A methionine on a helix, with arginines close by, offers a greasy foothold in an otherwise highly charged site on the molybdenum-pterin-binding protein MopA from Thermodesulfobacteriota. The binder is a nanobody, numbered sequentially along its chain.

Target sequence, possibly one domain of the protein: MSNKKFDMSGKLFIHMEDGKPLDFESIDLLEQVGIHGSIARTAREIGISYPKVWHTIDYLNRLSEKPLVVKSAGGRGGGGGTTLTEEGRKFLKRYRSIQRTHMRFIRQMEDRFFMK

Starting nanobody: QVQLQESGGGLVQAGGSLRLSCTASGRISISYVMGWFRQAPGKDREFVAAIFWSNGISDNAGSVKGRFTISRDNAKNTVYLQMNSLKPEDTAVYYCAAQSSYYSVRPRGYAYWGQGTQVTVSS

Co-folded model of the target and the binder:
Amino acid sequence: MSNKKFDMSGKLFIHMEDGKPLDFESIDLLEQVGIHGSIARTAREIGISYPKVWHTIDYLNRLSEKPLVVKSAGGRGGGGGTTLTEEGRKFLKRYRSIQRTHMRFIRQMEDRFFMK
Amino acid sequence: QVQLQESGGGLVQAGGSLRLSCTASGRISISYVMGWFRQAPGKDREFVAAIFWSNGISDNAGSVKGRFTISRDNAKNTVYLQMNSLKPEDTAVYYCAAQSSYYSVRPRGYAYWGQGTQVTVSS
């Protein structure tokens, strides 16, 4: 028996100490910078302005007790750039765990809300 | 705005495997959730699997867990559904779908849809 009258969806925010929310997109930008090794390349690949990516990363880095990224020396022309620190990798690993749990929660609540 | 096109459907014997592809035209935002749904004749469209475009974190419906795997290739703007150990009950039109910012297991939560590809599993 299908129950089509209600469903669930969800969005998760992580709040920083200053009270401002970090949505999935901001944390995803950090992950993409780690993958591409460059703020400039990340901006090009995902179609977001360089200043927006830079400010998001700078904000995350300044509010963290330990830096989440560091810049490598000599980084013009794509040869150098931006590298996740160990703390940055730990932060993203925790985020991925939370994201998986959130997906499972939404699916399980959908099943329970309309199933016996 | 994104346009989705599925491919890879067809006829396969029970116990077999099939790989569906969904190619997006247009830019896929890093916040997108991509999904597969299926609809058998006379039945409601049901959730199969979903994946976050940005990092590949995924979830599957219980009915296909262990048999179907969703994956994506960001460079090719493509999402895949690997279907193993197929059963006649898997016979359906399979749809690729996309949404922004939310995770949902219901069709109503998805803004963009492909045309669908038929999968038929014979006994």
């Amino acid at each position: 028996m299908s129950n089509k009258k209600f469903d669930m969806s969800g969005k998760l925010f992580i709040h920083m100490e200053d009270g401002k929310p970090l949505d999935f997109e901001s944390i995803d930008l950090l992950e993409q910078v780690g993958i591409h090794g460059s703020i400039a390349r990340t901006a090009r690949e995902i179609g977001i302005s360089y200043p927006k990516v830079w400010h998001t990363i700078d904000y995350l880095n300044r509010l963290s007790e330990k830096p989440l990224v560091v810049k490598s020396a000599g980084g013009r022309g794509g040869g150098g750039g931006t590298t996740l620190t160990e703390e940055g990798r730990k932060f993203l690993k925790r985020y991925r765990s939370i994201q998986r749990t959130h997906m499972r929660f939404i699916r399980q609540m959908e099943d329970r809300f309309f199933m016996k | 705005q994104v346009q989705l096109q599925e491919s890879g459907g067809g006829l396969v014997q029970a116990g077999g495997s099939l790989r569906l592809s969904c190619t997006a035209s247009g830019r896929i935002s890093i916040s997108y959730v991509m999904g597969w749904f299926r609809q058998a004749p006379g039945k409601d469209r049901e959730f199969v699997a979903a994946i976050f475009w940005s990092n590949g974190i995924s979830d599957n419906a219980g009915s296909v867990k262990g048999r179907f795997t969703i994956s994506r290739d960001n460079a090719k703007n493509t999402v895949y559904l690997q279907m193993n150990s197929l059963k006649p009950e898997d016979t359906a039109v399979y749809y690729c779908a996309a949404q922004s910012s939310y995770y949902s297991v219901r069709p109503r939560g998805y803004a963009y849809w492909g045309q669908g590809t038929q999968v038929t599993v014979s006994s």

That methionine is target M103, and all mutations are in the binder. Structures and outcomes alike are computed, so each effect is inferred from a model of the interface rather than measured.

## Trial 1

Q: What does F52W+S54G+D59I do to CDR2?

A: The predicted effect is strongly negative. Originally F52 rests on target Q99 and M103, S54 hydrogen-bonds to target D28, and D59 forms a salt bridge with target R107. Isoleucine cannot keep that bridge, but the model places the variant too uncertainly to show new contacts.

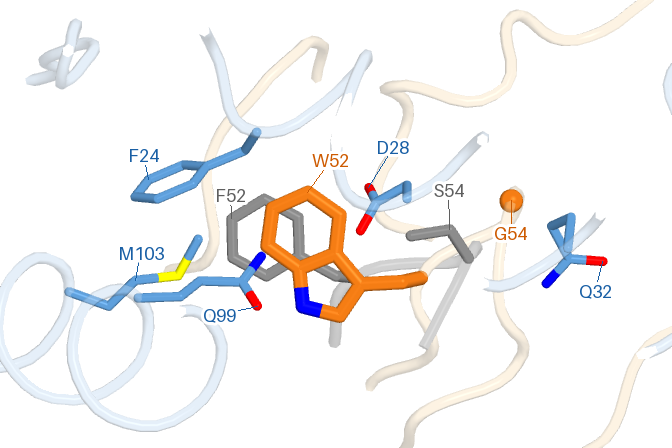
F52W and S54G near target D28, Q32, Q99 and M103, with old side chains gray, new ones orange and target residues blue. Dashes in these pictures mark polar contacts in a single prediction; some don't hold up in repeat predictions, and the text doesn't count them.

## Trial 2

Q: How does S54H+S101Q+Y103I fare?

A: It is predicted to bind far worse, with no reliable placement. In CDR3, S101 lies against target K11, and Y103 against target M103 and I106. Isoleucine may cover that greasy patch poorly, though the bulkier H54 could also be responsible.

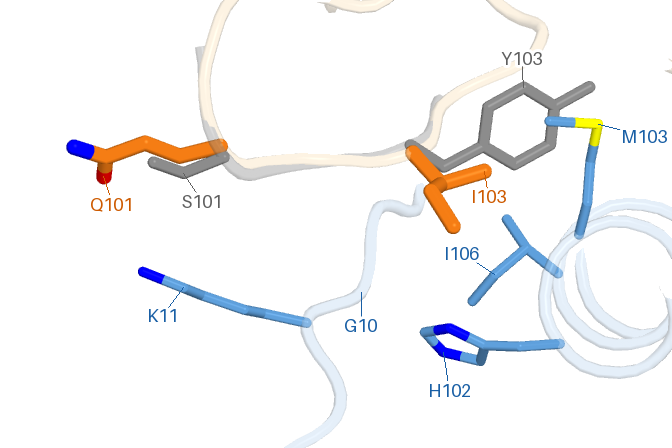
Y103I and S101Q beside target G10, K11, M103 and I106.

## Trial 3

Q: What about R27N+F52Y+N55Q+V105E, spanning all three CDRs?

A: Binding is much less likely, by the model, and the new contacts are unknown. Originally R27 touches target I46, N55 hydrogen-bonds to target Q99, and V105 meets target R107 and E110. A glutamate at 105 might repel the latter.

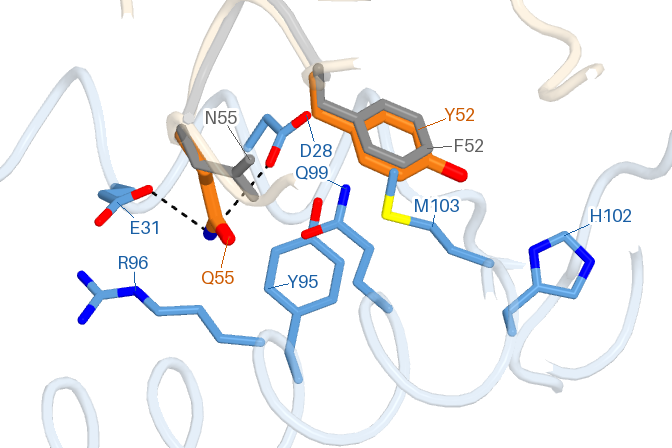
N55Q and F52Y near target Y95, R96, Q99 and M103.

## Trial 4

Q: Does F52L+S100R+V105Y help?

A: No, it is predicted to bind much more weakly. S100 in CDR3 has no lasting target contact, while tyrosine adds bulk where V105 meets the helix. Without a dependable structure, the cause stays open.

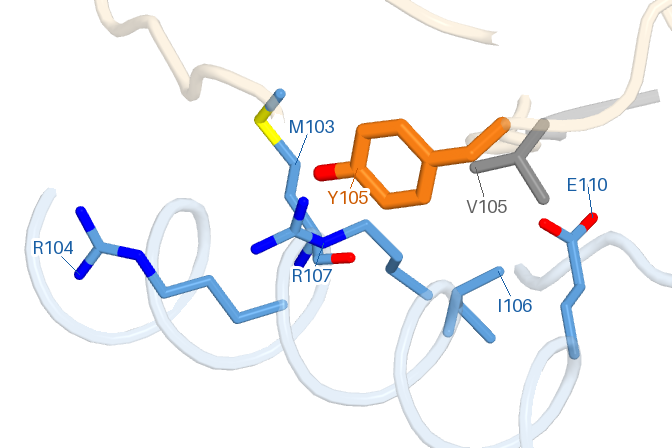
V105Y near target M103, R107 and E110.

## Trial 5

Q: What follows from I30K+F52H+S58W+D59M?

A: The predicted effect is sharply negative, with no trustworthy arrangement. Lysine puts charge where I30 in CDR1 nestles against target D28, L29 and I46. Tryptophan replaces a serine that just grazes target M103, and methionine removes the charge facing target R107.

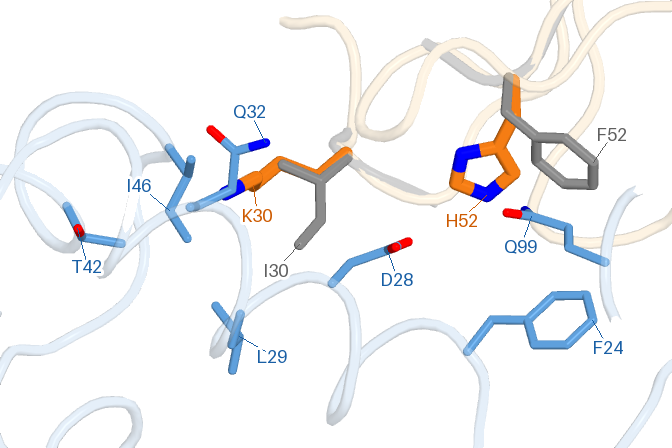
I30K and F52H, laid onto the earlier design's pose, near target D28, L29, I46 and Q99.

## Trial 6

Q: How does I30L+S54G+I57V compare?

A: It is predicted to bind far better and becomes the best design so far, carrying all three mutations forward. L30 keeps the isoleucine's contacts and adds target Q32. G54 gives up the hydrogen bond to target D28 but keeps its backbone bond to target Q32, and V57 still lies on target R96, Q99 and R100.

Elsewhere, framework F47 reaches target R107, and binder R106 bonds to the backbone of target F114. Smaller CDR2 side chains may let the nanobody settle closer, but no mutation can be credited alone.

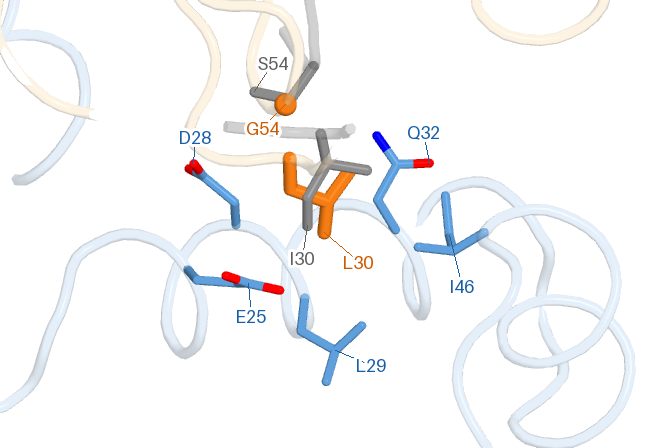
I30L and S54G beside target D28, L29, Q32 and I46.

## Trial 7

Q: What does G54S+D59E+S101Y+S104F do?

A: The variant is much less likely to bind, by the model, which cannot place it reliably. Glutamate keeps the charge facing target R107 but lengthens its reach, and aromatic rings replace two CDR3 serines beside the target's M8 to K11 loop. Crowding is possible.

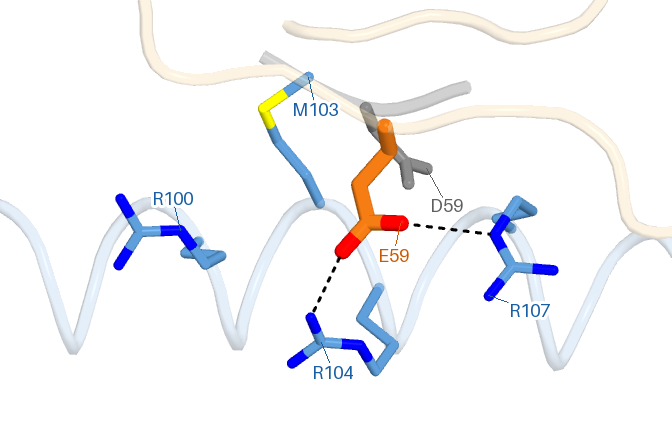
D59E near target M103, R104 and R107.

## Trial 8

Q: And G54D+D59G+Y102P+R108Y?

A: Predicted binding is far worse, and the structure is uncertain. The mutations remove the charges behind two salt bridges, binder D59 to target R107 and binder R108 to target D7. Proline also replaces a tyrosine resting on target G10 and K11.

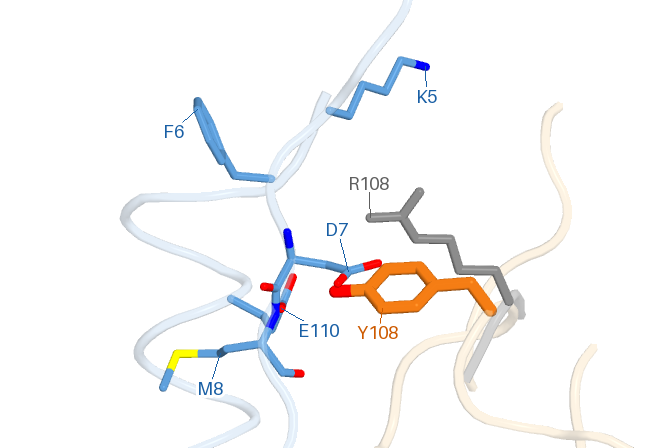
R108Y, laid onto the earlier design's pose, near target K5, D7 and E110.

## Trial 9

Q: What happens with L30I+V57I+S100P+S101P?

A: The predicted effect is strongly negative. I30 loses target Q32, while I57 keeps the valine's partners. P101 only brushes target K11, and binder Y102 leaves target G10, suggesting that consecutive prolines distort CDR3.

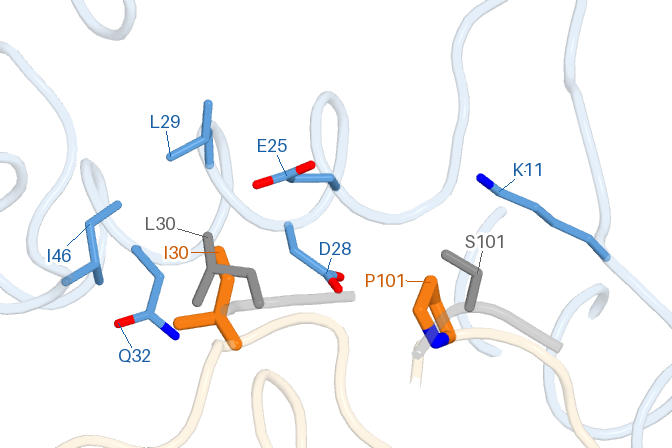
L30I and S101P near target K11, L29, Q32 and I46.

## Trial 10

Q: How does L30I+Y102W+R106F perform?

A: It is predicted to bind much more weakly. I30 keeps the leucine's partners this time, and W102 moves from target G10 and K11 to S9. F106 touches target D7, M8, E110 and F114 but loses the arginine's salt bridge and hydrogen bond, which packing may not repay.

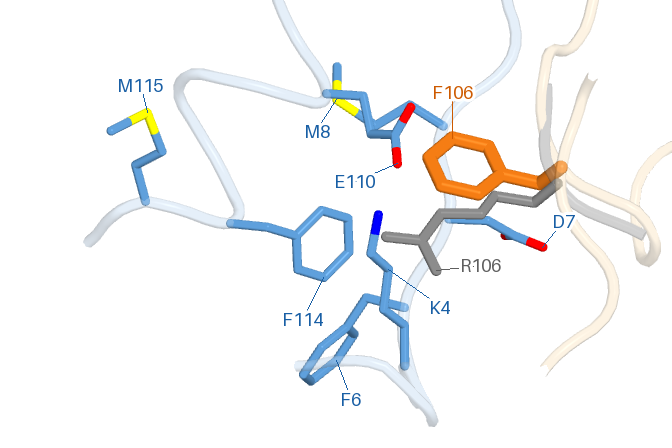
R106F among target D7, M8, E110 and F114.

## Trial 11

Q: What comes of V33I+F52L+Y102G+V105T?

A: It is predicted to bind better, and all four mutations enter the best design so far. I33 in CDR1, like the valine, has no lasting target contact. L52 keeps target Q99 and M103, while G102 only skims the target loop.

T105 resembles valine in shape and stays on target R107, but adds hydrogen bonds to target E110. Binder S104 gains a bond to the backbone of target M8, and binder R106 switches its salt bridge from target E110 to D7. This polar network may explain the gain, though no mutation is isolated.

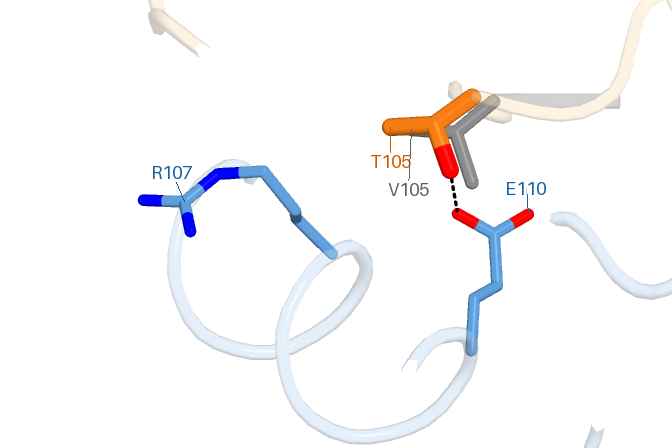
V105T beside target R107 and E110.

## Trial 12

Q: What does T105I+R106P+R108K do to CDR3?

A: The predicted effect is heavily negative. The nanobody shifts, with I105 leaving target E110 and displacing binder Y103 from target G10 and M103. Neither P106 nor K108 bridges to target D7, so the loop appears to lose its anchors.

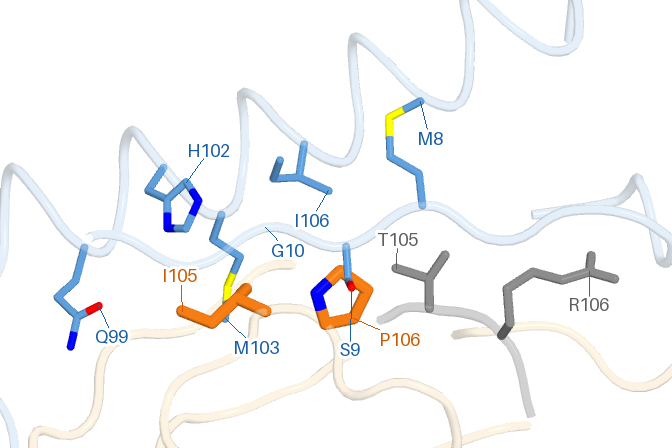
T105I and R106P, with the old binder laid onto the new pose, near target S9, G10, M103 and I106.

## Trial 13

Q: How about S58G+Y103A+S104H+T105S?

A: This variant is predicted to bind worse. G58 remains marginal, but A103 leaves target M103 and I106, and H104 moves onto target M103 and R107. S105 lacks the threonine's bonds to target E110, and both salt bridges to target D7 disappear. Losing the tyrosine ring may let the loop slip.

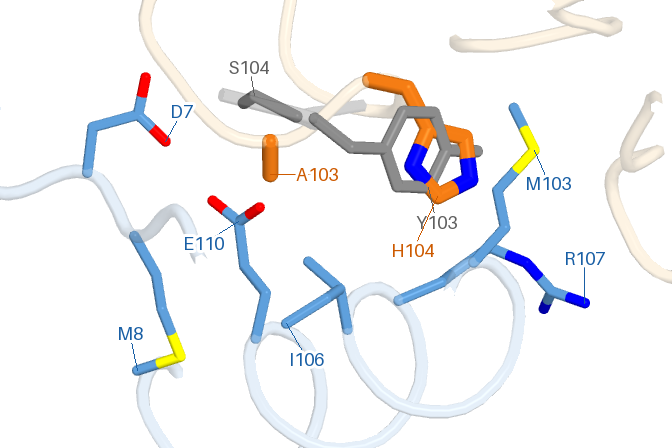
Y103A and S104H, with the old binder laid onto the new pose, near target D7, M103, I106 and R107.

## Trial 14

Q: What is the effect of L30I+G54S+V57I+T105G?

A: Binding becomes far less likely, by the model. S54 regains its bond to target D28 and I57 keeps the same partners, but I30 loses target L29 and Q32. G105 retains only a backbone bond to target E110. Three of these mutations undo trial 6, consistent with that set mattering, though T105G clouds the comparison.

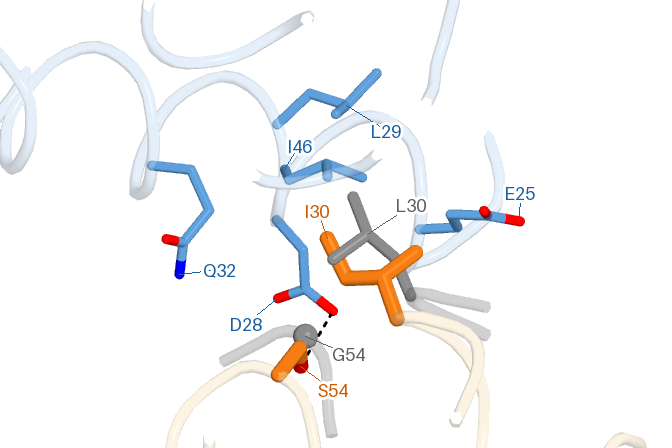
L30I and G54S near target D28, L29, Q32 and I46.

## Trial 15

Q: Where does L52I+G102M+Y103R+R106A lead?

A: It leads to much weaker predicted binding. I52 keeps the leucine's contacts, but R103 abandons the greasy patch for target S9, and M102 takes up contact with target M103. A106 cannot bridge to target D7. Both losses plausibly contribute.

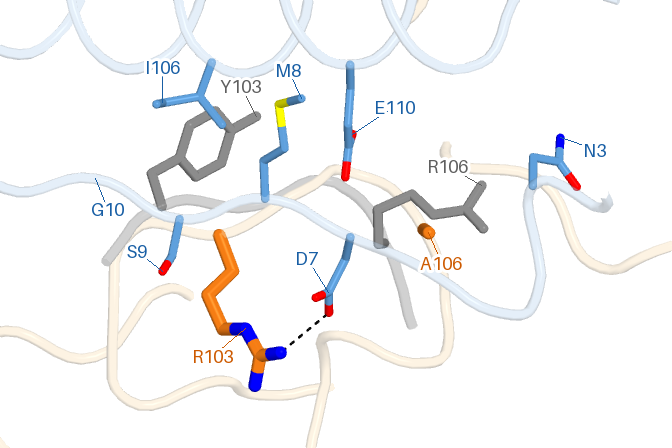
Y103R and R106A near target D7, S9, I106 and E110.

## Trial 16

Q: How does R27N+L30I+Y103F+R106Y fare?

A: It is predicted to bind far worse. F103 preserves the tyrosine's contacts, and N27 gives up only a glancing touch. Likelier causes are I30 losing target Q32 and Y106 touching target D7 without a salt bridge.

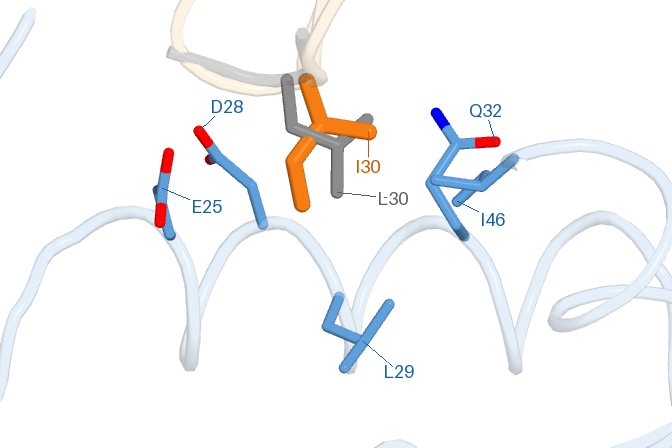
L30I beside target E25, L29, Q32 and I46.

## Trial 17

Q: What does S100V+S104T+G109L change in CDR3?

A: The predicted effect is about neutral, so the best design so far stays. T104 retains a hydroxyl and the serine's bonds to target M8 and E110. V100 makes no lasting contact, and L109 adds one with target D7 without evident benefit.

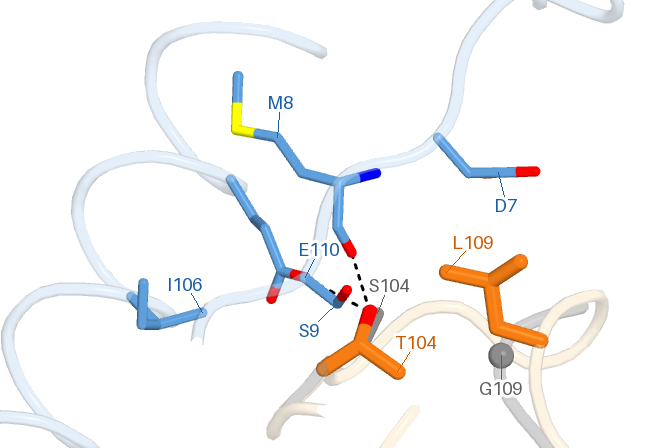
S104T and G109L near target D7, M8, S9 and E110.

## Trial 18

Q: And S58V+G102M+S104L?

A: The variant is much less likely to bind, by the model, and cannot be placed with confidence. Larger greasy side chains replace two small residues that hardly reach the target, and L104 lacks the hydroxyl that may fasten CDR3 to target M8 and E110.

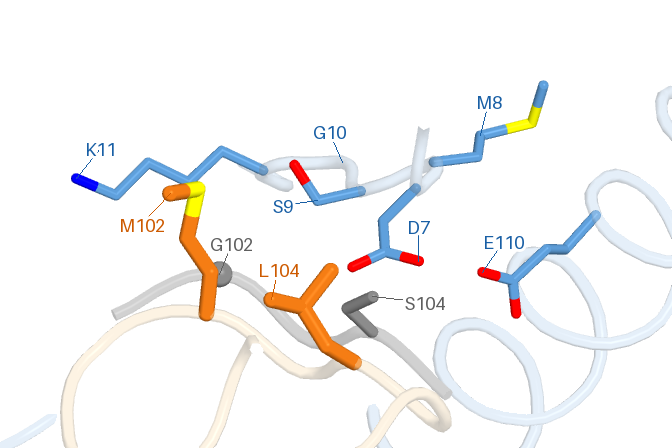
S104L and G102M near target M8, S9, G10 and E110.

## Trial 19

Q: What results from L30D+S104N+R108K?

A: Predicted binding is far weaker. D30 trades the leucine's packing for a likely repulsion from target D28. N104 keeps the bond to target M8 but not E110, and K108, although positive, loses the salt bridge to target D7.

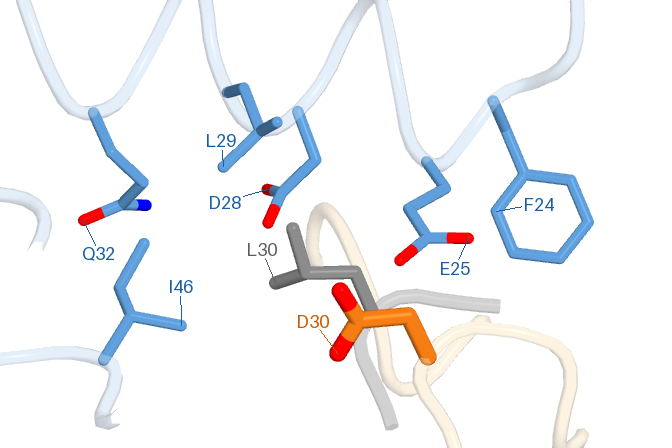
L30D near target E25, D28, L29 and I46.

## What the target wants

The best design overall comes from trial 11 and carries I30L+V33I+F52L+S54G+I57V+Y102G+V105T. It is predicted to bind far better than the start, with moderate confidence in its interface.

Final sequence: QVQLQESGGGLVQAGGSLRLSCTASGRISLSYIMGWFRQAPGKDREFVAAILWGNGVSDNAGSVKGRFTISRDNAKNTVYLQMNSLKPEDTAVYYCAAQSSGYSTRPRGYAYWGQGTQVTVSS

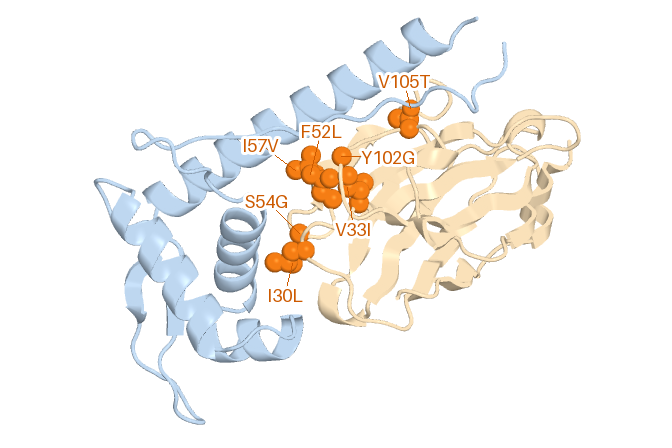
The final complex, with the target pale blue, the binder pale orange and side chains that differ from the start as orange spheres.

Since mutations always come in groups, preferences at single positions are inferences. Along the target's helices, the predictions favor leucine at binder position 30 against target L29, Q32 and I46, with glycine at 54 and valine at 57. Target M103 is covered by a hydrophobic residue at binder 52 and an aromatic ring at binder 103, while binder D59 pairs with target R107.

In CDR3, the predictions favor small hydroxyl side chains, serine or threonine at 104 and threonine at 105, bonding to target E110. They also favor arginines at 106 and 108 facing target D7. They argue against charge at 30, prolines in CDR3, bulky residues at 104, and giving up the salt bridges for extra packing.